# Changes at the interface between a minibinder and YafQ

The target is the bacterial mRNA interferase YafQ.

Target sequence: MLTPVYTRQFERDTKRMKKRGKNLDKLKIIIRSIVSEEPLDAIHRDHKLIGNWKGRRECHIETDWLLIYMVESDRVVFERTGTHSDLFQL

Starting minibinder: EEEEEDEEEDLEEMGAFVDLFAEDFREKGKERYEDLVERAREALRAGNRKRFDYLMFFIMIADAEE

Computed backbone of the complex, before any changes:
Amino acid sequence: MLTPVYTRQFERDTKRMKKRGKNLDKLKIIIRSIVSEEPLDAIHRDHKLIGNWKGRRECHIETDWLLIYMVESDRVVFERTGTHSDLFQL
Amino acid sequence: EEEEEDEEEDLEEMGAFVDLFAEDFREKGKERYEDLVERAREALRAGNRKRFDYLMFFIMIADAEE
Repeated sequence: MLTPVYTRQFERDTKRMKKRGKNLDKLKIIIRSIVSEEPLDAIHRDHKLIGNWKGRRECHIETDWLLIYMVESDRVVFERTGTHSDLFQL
Repeated sequence: EEEEEDEEEDLEEMGAFVDLFAEDFREKGKERYEDLVERAREALRAGNRKRFDYLMFFIMIADAEE
């Protein structure tokens, strides 16, 4: 079991997604799997990021609902969640 | 630039985060989790970020098991 850490931006991102009508249960299931070090189902397409996000991982809660997180030695940092536009369009 | 306001803004945002899940519980008729929510708020008031994050995880998995 990793130690979970939620960044301030992740907390704001989660609130935004709930206000948009997203089902937080989907997020909770994925967080549980990551914290428990259980493999994510292939449908979530979990993978490493590159470039500015090097060292982070991304998975798909839904087709256009992403979770960006970083696994360190004994903790996991949940950094961002949202659509591709939210996270990669600056 | 601004590095010192983190404590107050953190507390507000962490409070909003726990409230988000508390509202989700009420929408689903899961008020039995109010004790966990209150413990998370107590950890927040005590400035114990690690305990807060730990309790938020239990809040998440308790709901996910149902």

All structures and effects on binding described here are a computational model's predictions, presumably reasonable but not measured.

## Contacts along the binder's first and third helices

The first step puts alanine in place of Asp10 and isoleucine in place of Phe21. Asp10 forms a salt bridge with target Arg8, and Phe21 rests against target Leu24 and Lys28. Following these changes, predicted binding is reduced, and the starting design remains the current lead. The model cannot place the variant reliably. Isoleucine may fill the aromatic ring's space poorly, but this step does not separate the two changes.

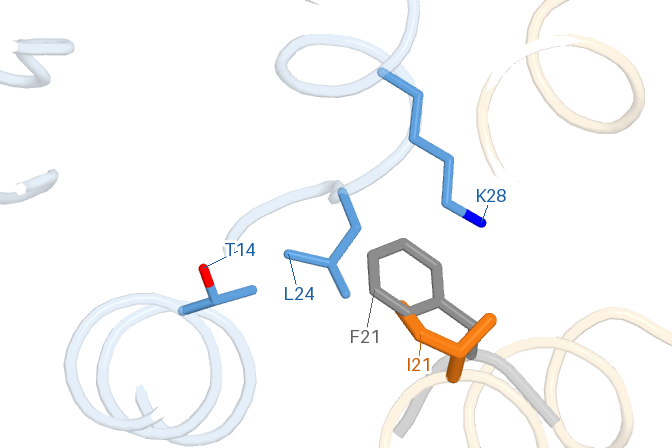
Isoleucine in place of Phe21 near target Thr14, Leu24 and Lys28, with the old side chain gray, the new one orange and target residues blue. Dashes in these pictures mark polar contacts in a single prediction; only those that persist from model to model count as bonds in the text.

Next come arginine in place of binder Lys28, which pairs with target Asp25, and tryptophan in place of Phe52, which only grazes target Glu11. Relative to the current lead, these changes make the modelled interaction far weaker, and both are dropped. No dependable binding mode emerges. Because arginine preserves the charge, the bulky tryptophan is the likelier cause, perhaps disturbing the binder's own packing.

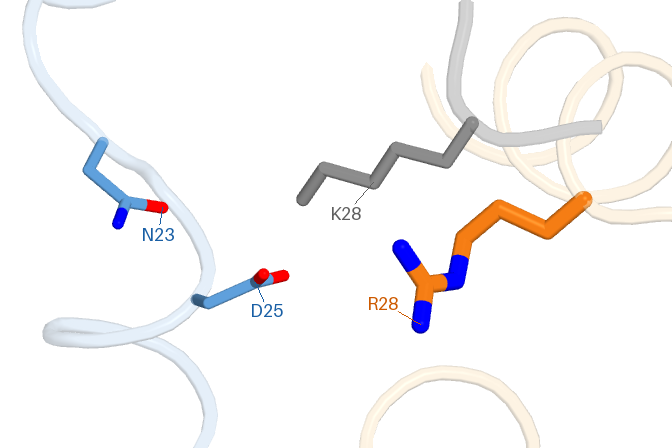
Arginine in place of binder Lys28, with target Asn23 and Asp25.

Arginine in place of Glu13 is combined with tyrosine in place of Phe57. Glu13 lies against target Arg8 and forms a salt bridge with target Arg12, while Phe57 contacts target Met1, Arg32 and Val35. For this variant, predicted binding deteriorates, so the current lead stands. Arg13 keeps target Arg8 but loses Arg12, and Tyr57 keeps target Met1 and Val35 but loses Arg32. A positive charge among arginines and a hydroxyl in a largely nonpolar patch could each contribute.

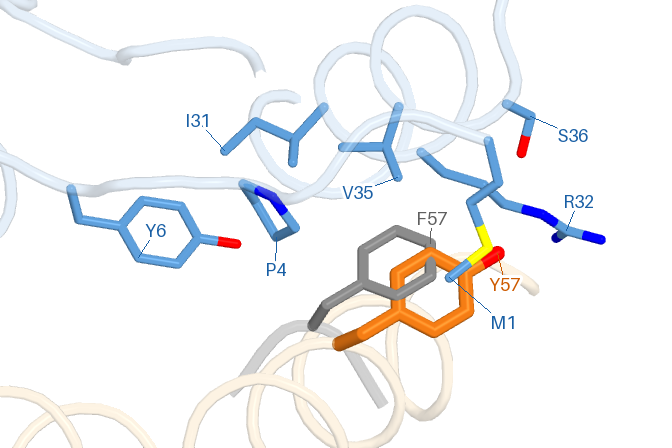
Tyrosine in place of Phe57, with target Met1, Ile31, Arg32 and Val35.

The next step puts glutamate in place of Asp6, which lies at the fringe of target Arg8, and alanine in place of Asp10, which pairs with that arginine. Following these changes, computed binding is enhanced, and the variant becomes the current lead. Glu6 stays peripheral, Ala10 rests against target Arg8, and binder Glu13 takes up the salt bridge. Binder Phe57 and Phe58 also gain contacts with target Ile31 and Met1, respectively. Asp10 thus seems dispensable, which points to Ile21 as the liability in the first step.

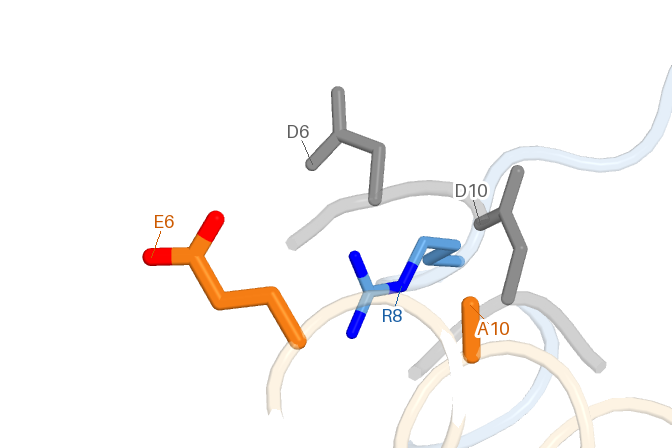
Alanine in place of Asp10 and glutamate in place of Asp6, with target Arg8.

Tyrosine in place of Phe17, phenylalanine in place of Leu20 and asparagine in place of Glu27 are tried together. Phe17 sits among target Tyr6, Phe10, Glu11 and Thr14. Leu20 touches target Thr14, Lys15 and Lys18, and Glu27 pairs with target Lys18. Relative to the current lead, these changes make the predicted interaction much weaker, and none is kept. The variant's placement is uncertain. Enlarging neighbouring side chains on a closely fitted helix face may cause crowding, although the lost charge could also matter.

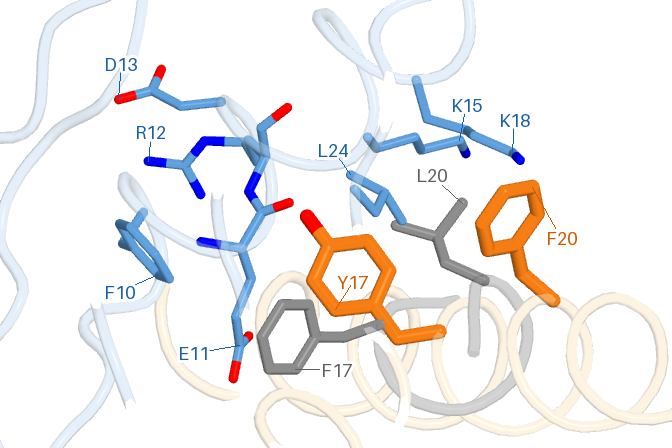
Tyrosine in place of Phe17 and phenylalanine in place of Leu20, overlaid on the earlier pose, with target Phe10, Glu11, Lys15 and Lys18.

## Around target Arg12, Asp25 and Lys28

This step introduces aspartate in place of Glu13, glutamate in place of Asp24 and leucine in place of Ala64. Glu13 pairs with target Arg8 and Arg12, Asp24 pairs with target Lys28, and Ala64 scarcely reaches target Arg32. For this variant, binding is predicted to improve, and all three changes are carried forward. Asp13 retains the arginine pairings, Glu24 adds a salt bridge to target Lys18 and contact with target Leu24, and Leu64 lies across target Asp25, Lys28, Ile29 and Arg32. Longer reach at position 24 and more buried surface at 64 are plausible reasons, though neither is isolated.

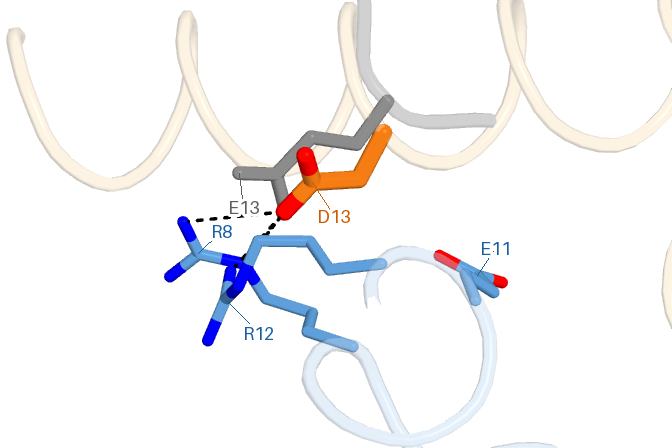
Aspartate in place of Glu13, with target Arg8, Glu11 and Arg12.

Arginine in place of binder Lys28 is now tried alone. The lysine pairs with target Asp25 and sits near the like charge of target Lys28. Following this change, predicted binding is essentially unaltered, and the current lead keeps its lysine. Arginine reproduces the same relationships, although binder Glu27 loses its bridge to target Lys18. Either positive residue seems to serve, which implicates Trp52 in the second step.

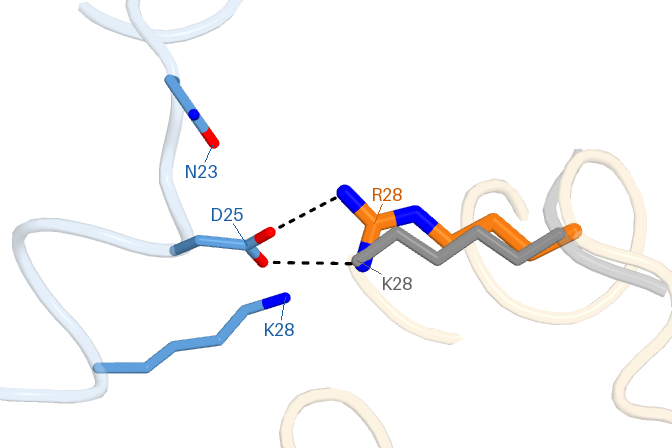
Arginine in place of binder Lys28, with target Asn23, Asp25 and Lys28.

Asparagine in place of Glu24 accompanies glutamate in place of Met60. Glu24 bridges to target Lys18 and Lys28, while Met60 nestles against target Tyr6, Lys28 and Ile31. Relative to the current lead, the pair makes the computed interaction far weaker and is discarded. The binder shifts: Glu60 hydrogen-bonds to target Tyr6, Asn24 has no lasting partner, and binder Glu27 and Lys28 lose their salt bridges. Placing a carboxylate in a nonpolar site is probably costly, and removing the acid beside the target lysines may add to the cost.

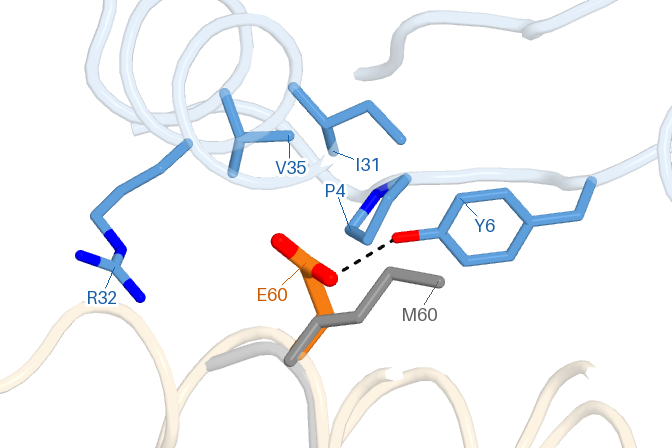
Glutamate in place of Met60, with the earlier binder overlaid on the new pose, near target Tyr6, Ile31 and Val35.

The next change is proline in place of Asp63. The aspartate forms a salt bridge with target Lys28 but also lies near the negative charge of target Asp25. For the proline variant, modelled binding improves, making it the current lead. Pro63 only brushes target Lys28, and binder Glu65 gains a salt bridge with target Arg32, while binder Glu24 and Glu27 lose theirs with target Lys18. Relief of repulsion, or a reshaped end to the third helix, may outweigh the lost pairings.

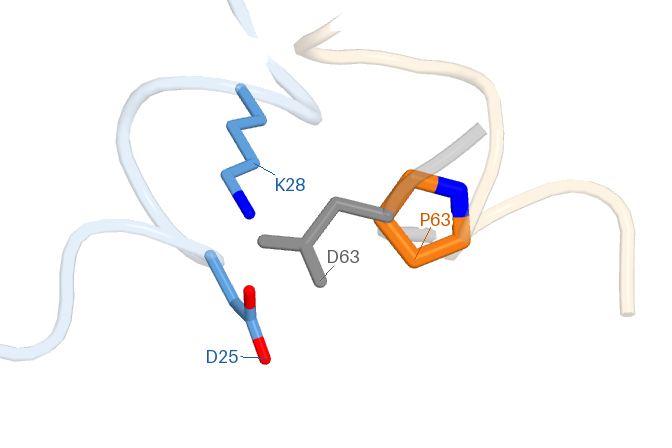
Proline in place of Asp63, with target Asp25 and Lys28.

## The target's Tyr6 strand and neighbouring helices

Tryptophan in place of Glu9, asparagine in place of Glu24 and lysine in place of Arg49 follow. Glu9 pairs with target Arg8 and Glu24 with target Lys28. Arg49 pairs with target Glu11 and hydrogen-bonds to the backbone of target Tyr6. Following these changes, expected binding is reduced, and the current lead is retained. Lys49 preserves the arginine's contacts, but Trp9 finds no stable partner, Asn24 hardly reaches the target, and binder Lys28 parts from target Asp25. Loss of the acids is the likeliest explanation.

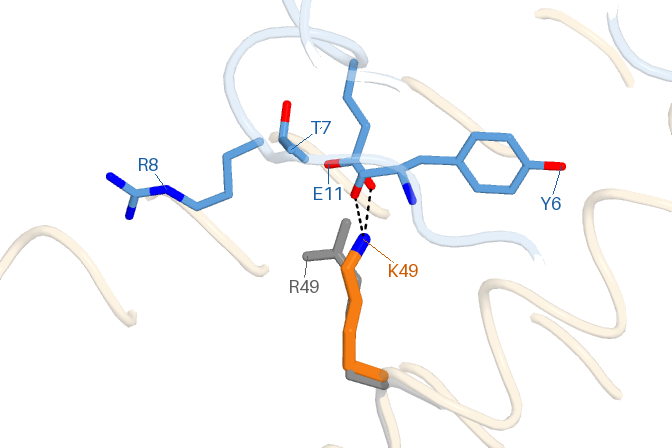
Lysine in place of Arg49, with target Tyr6 and Glu11.

The next step puts isoleucine in place of Phe17, phenylalanine in place of Met60 and alanine in place of Leu64. Phe17 and Met60 both contact target Tyr6 and nearby helical residues, and Leu64 covers target Lys28, Ile29 and Arg32. Relative to the current lead, these changes make the predicted interaction much weaker, and they are set aside. No reliable complex is obtained. All three replacements are nonpolar, suggesting that shape matters as well as hydrophobicity, though the individual effects are unknown.

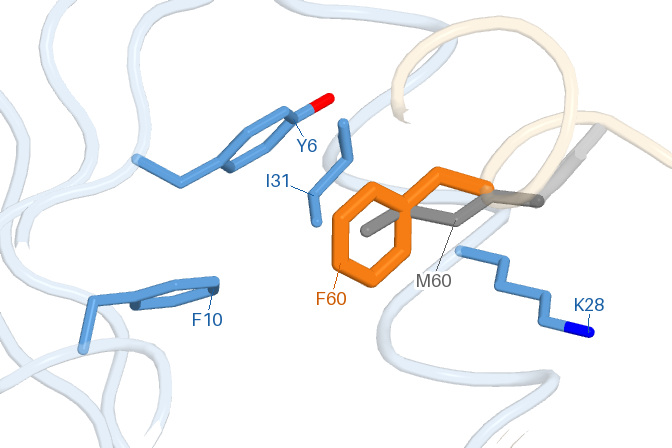
Phenylalanine in place of Met60, with target Tyr6, Phe10, Lys28 and Ile31.

Methionine in place of Arg49 is paired with arginine in place of Phe57. Arg49 engages target Tyr6 and Glu11, and Phe57 is surrounded by target Met1, Pro4, Ile31, Arg32 and Val35. For this variant, computed binding deteriorates sharply, leaving the current lead as it was. The model settles on no trustworthy arrangement. Arg57 would bring a positive charge into a mostly nonpolar patch beside target Arg32, a plausible penalty, although position 49 also gives up its polar group.

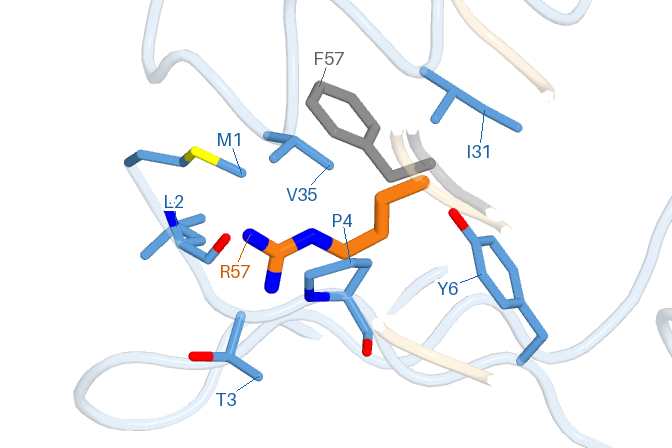
Arginine in place of Phe57, overlaid on the earlier pose, with target Met1, Pro4, Ile31 and Val35.

Threonine in place of Arg49 is then tried alone, again replacing the partner of target Glu11 and the Tyr6 backbone. Following this change, modelled binding is about the same, and the current lead keeps arginine. Thr49 makes no persistent contact with the target. The arginine's polar contacts apparently add little, perhaps because water competes for them, so Arg57 probably accounts for the preceding loss.

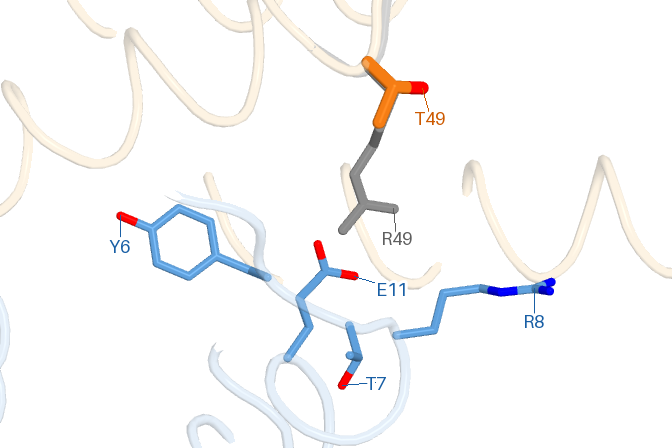
Threonine in place of Arg49, with target Tyr6, Thr7, Arg8 and Glu11.

## Around target Lys15, Leu24 and Arg32

Valine in place of Leu20 comes with arginine in place of binder Lys28 and lysine in place of Arg49. Leu20 touches target Thr14, Lys15 and Lys18, binder Lys28 pairs with target Asp25, and Arg49 engages target Tyr6 and Glu11. Relative to the current lead, these changes make the predicted interaction stronger, and all are adopted. Val20 keeps the target lysines but loses Thr14, Arg28 and Lys49 retain their predecessors' partners, and binder Glu24 regains target Lys18. The smaller valine may make room for that salt bridge, but the contacts do not establish the cause.

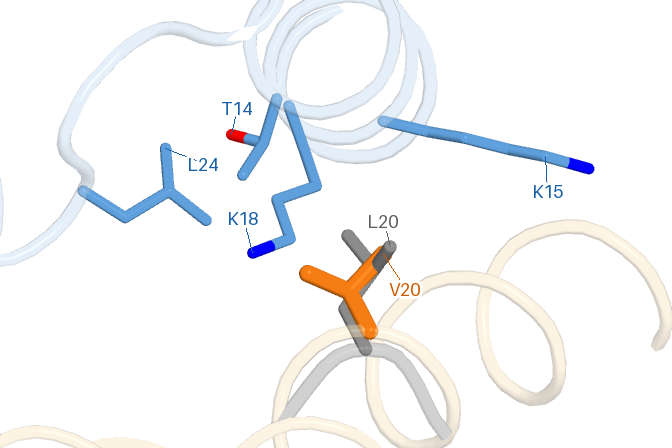
Valine in place of Leu20, with target Thr14, Lys15, Lys18 and Leu24.

Lysine in place of Phe21 changes a residue that lies against target Leu24 and Lys28. For this variant, binding is expected to deteriorate greatly, and phenylalanine stays. The binder can no longer be positioned with confidence. Lysine presumably sacrifices the ring's packing while adding a positive charge beside target Lys28. Together with the earlier isoleucine variant, this suggests a need for a broad nonpolar side chain.

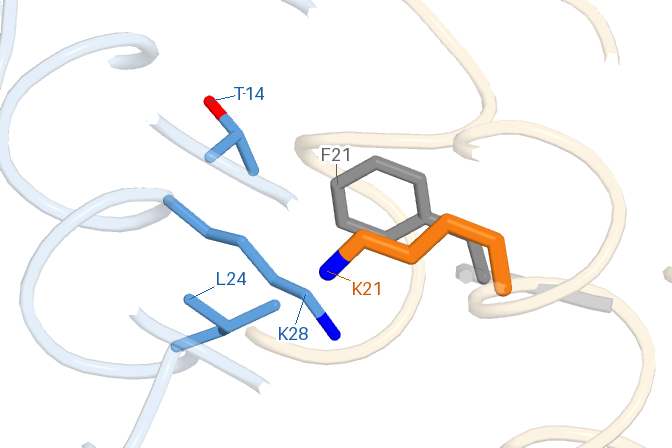
Lysine in place of Phe21, overlaid on the earlier pose, with target Thr14, Leu24 and Lys28.

The next variant has leucine in place of Asp53, phenylalanine in place of Tyr54 and glutamate in place of Pro63. Asp53 contacts target Val5 and Tyr6 and hydrogen-bonds to the latter's backbone. Tyr54 touches target Met1, and Pro63 skims target Lys28. Following these changes, predicted binding is greatly reduced, and none is retained. The modelled complex is too uncertain to assign contacts. Leucine's side chain cannot supply the hydrogen bond, and Glu63 may restore repulsion with target Asp25, but no single change can be blamed.

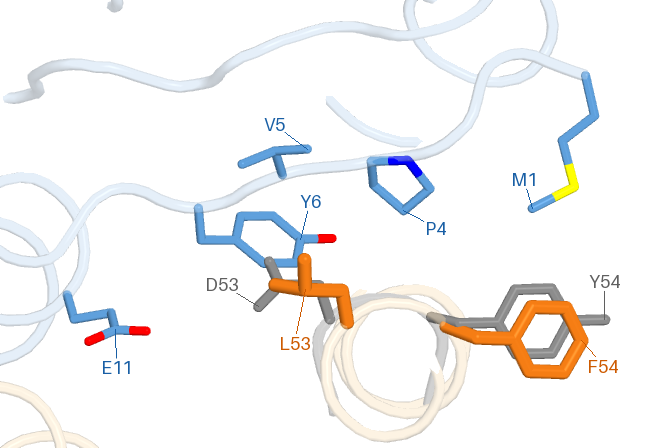
Leucine in place of Asp53 and phenylalanine in place of Tyr54, overlaid on the earlier pose, with target Met1, Val5 and Tyr6.

Glycine in place of Ala16 is combined with asparagine in place of Gly47. Ala16 makes glancing contact with target Lys15, and Gly47 sits in a loop with no regular target partner. Relative to the current lead, the pair makes the computed interaction stronger and is carried forward. Neither new residue gains a contact, but binder Asp13 packs against target Glu11, and the backbone of binder Met14 gains a hydrogen bond to it. A small adjustment of the first helix is possible, though the contacts do not clearly explain the gain.

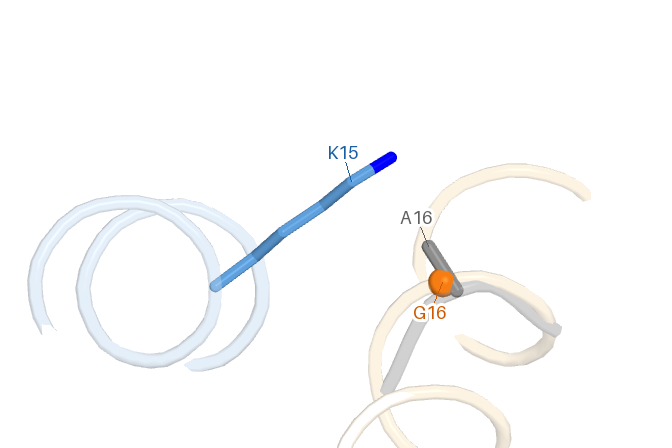
Glycine in place of Ala16, with target Lys15.

Glycine in place of Glu12 accompanies glutamate in place of Ile61. Glu12 has no consistent target contact, whereas Ile61 leans on target Arg32. For this variant, predicted binding deteriorates severely, and the current lead is unchanged. The model finds no convincing placement. Although glutamate could in principle pair with arginine, nonpolar packing along that side chain may matter more. Glycine could also destabilize the first helix at this position.

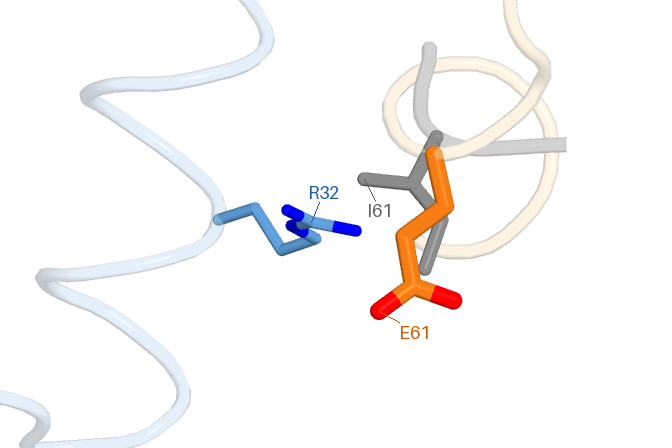
Glutamate in place of Ile61, with target Arg32.

## The interface as a whole

The best design overall is the lead obtained with Gly16 and Asn47, and it is predicted to bind far better than the starting design. It also carries Glu6, Ala10, Asp13, Val20, Glu24, Arg28, Lys49, Pro63 and Leu64.

Final minibinder: EEEEEEEEEALEDMGGFVDVFAEEFRERGKERYEDLVERAREALRANNKKRFDYLMFFIMIAPLEE

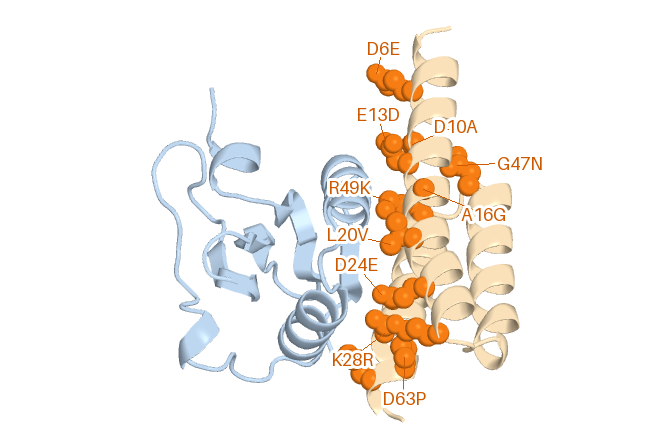
The final complex, with the target pale blue, the binder pale orange and side chains that differ from the start as orange spheres.

The predictions favor a closely fitted nonpolar centre. On the binder's first helix, Phe17 meets target Tyr6, Phe10 and Thr14, and Phe21 meets target Leu24 and Lys28. On the third, Phe57, Met60, Ile61 and Leu64 cover the target surface around Ile29, Ile31, Arg32 and Val35. Valine suffices at binder position 20, and Asp53 offers a hydrogen bond to the backbone of target Tyr6.

Around this centre, the predictions favor complementary charges: acids at binder positions 9 and 13 for the target's Arg8 and Arg12 patch, at 24 and 27 for its Lys18 and Lys28 patch, and at 65 for its Arg32. Lysine or arginine at binder position 28 suits target Asp25. Not every salt bridge is needed, since those at binder positions 10 and 49 appear dispensable and proline is preferred to aspartate at 63.

The predictions argue against charges at binder positions 21, 57, 60 and 61, against reversing or removing the acids at 13 and 24, and against tryptophan at 52. Most of these warnings are inferred from combined changes, with only lysine at 21 tested alone. Even uncharged replacements at 17, 21, 57 and 60 occur only in variants with weaker predicted binding, so the favored choice is to preserve both the shape and the nonpolar character of those side chains.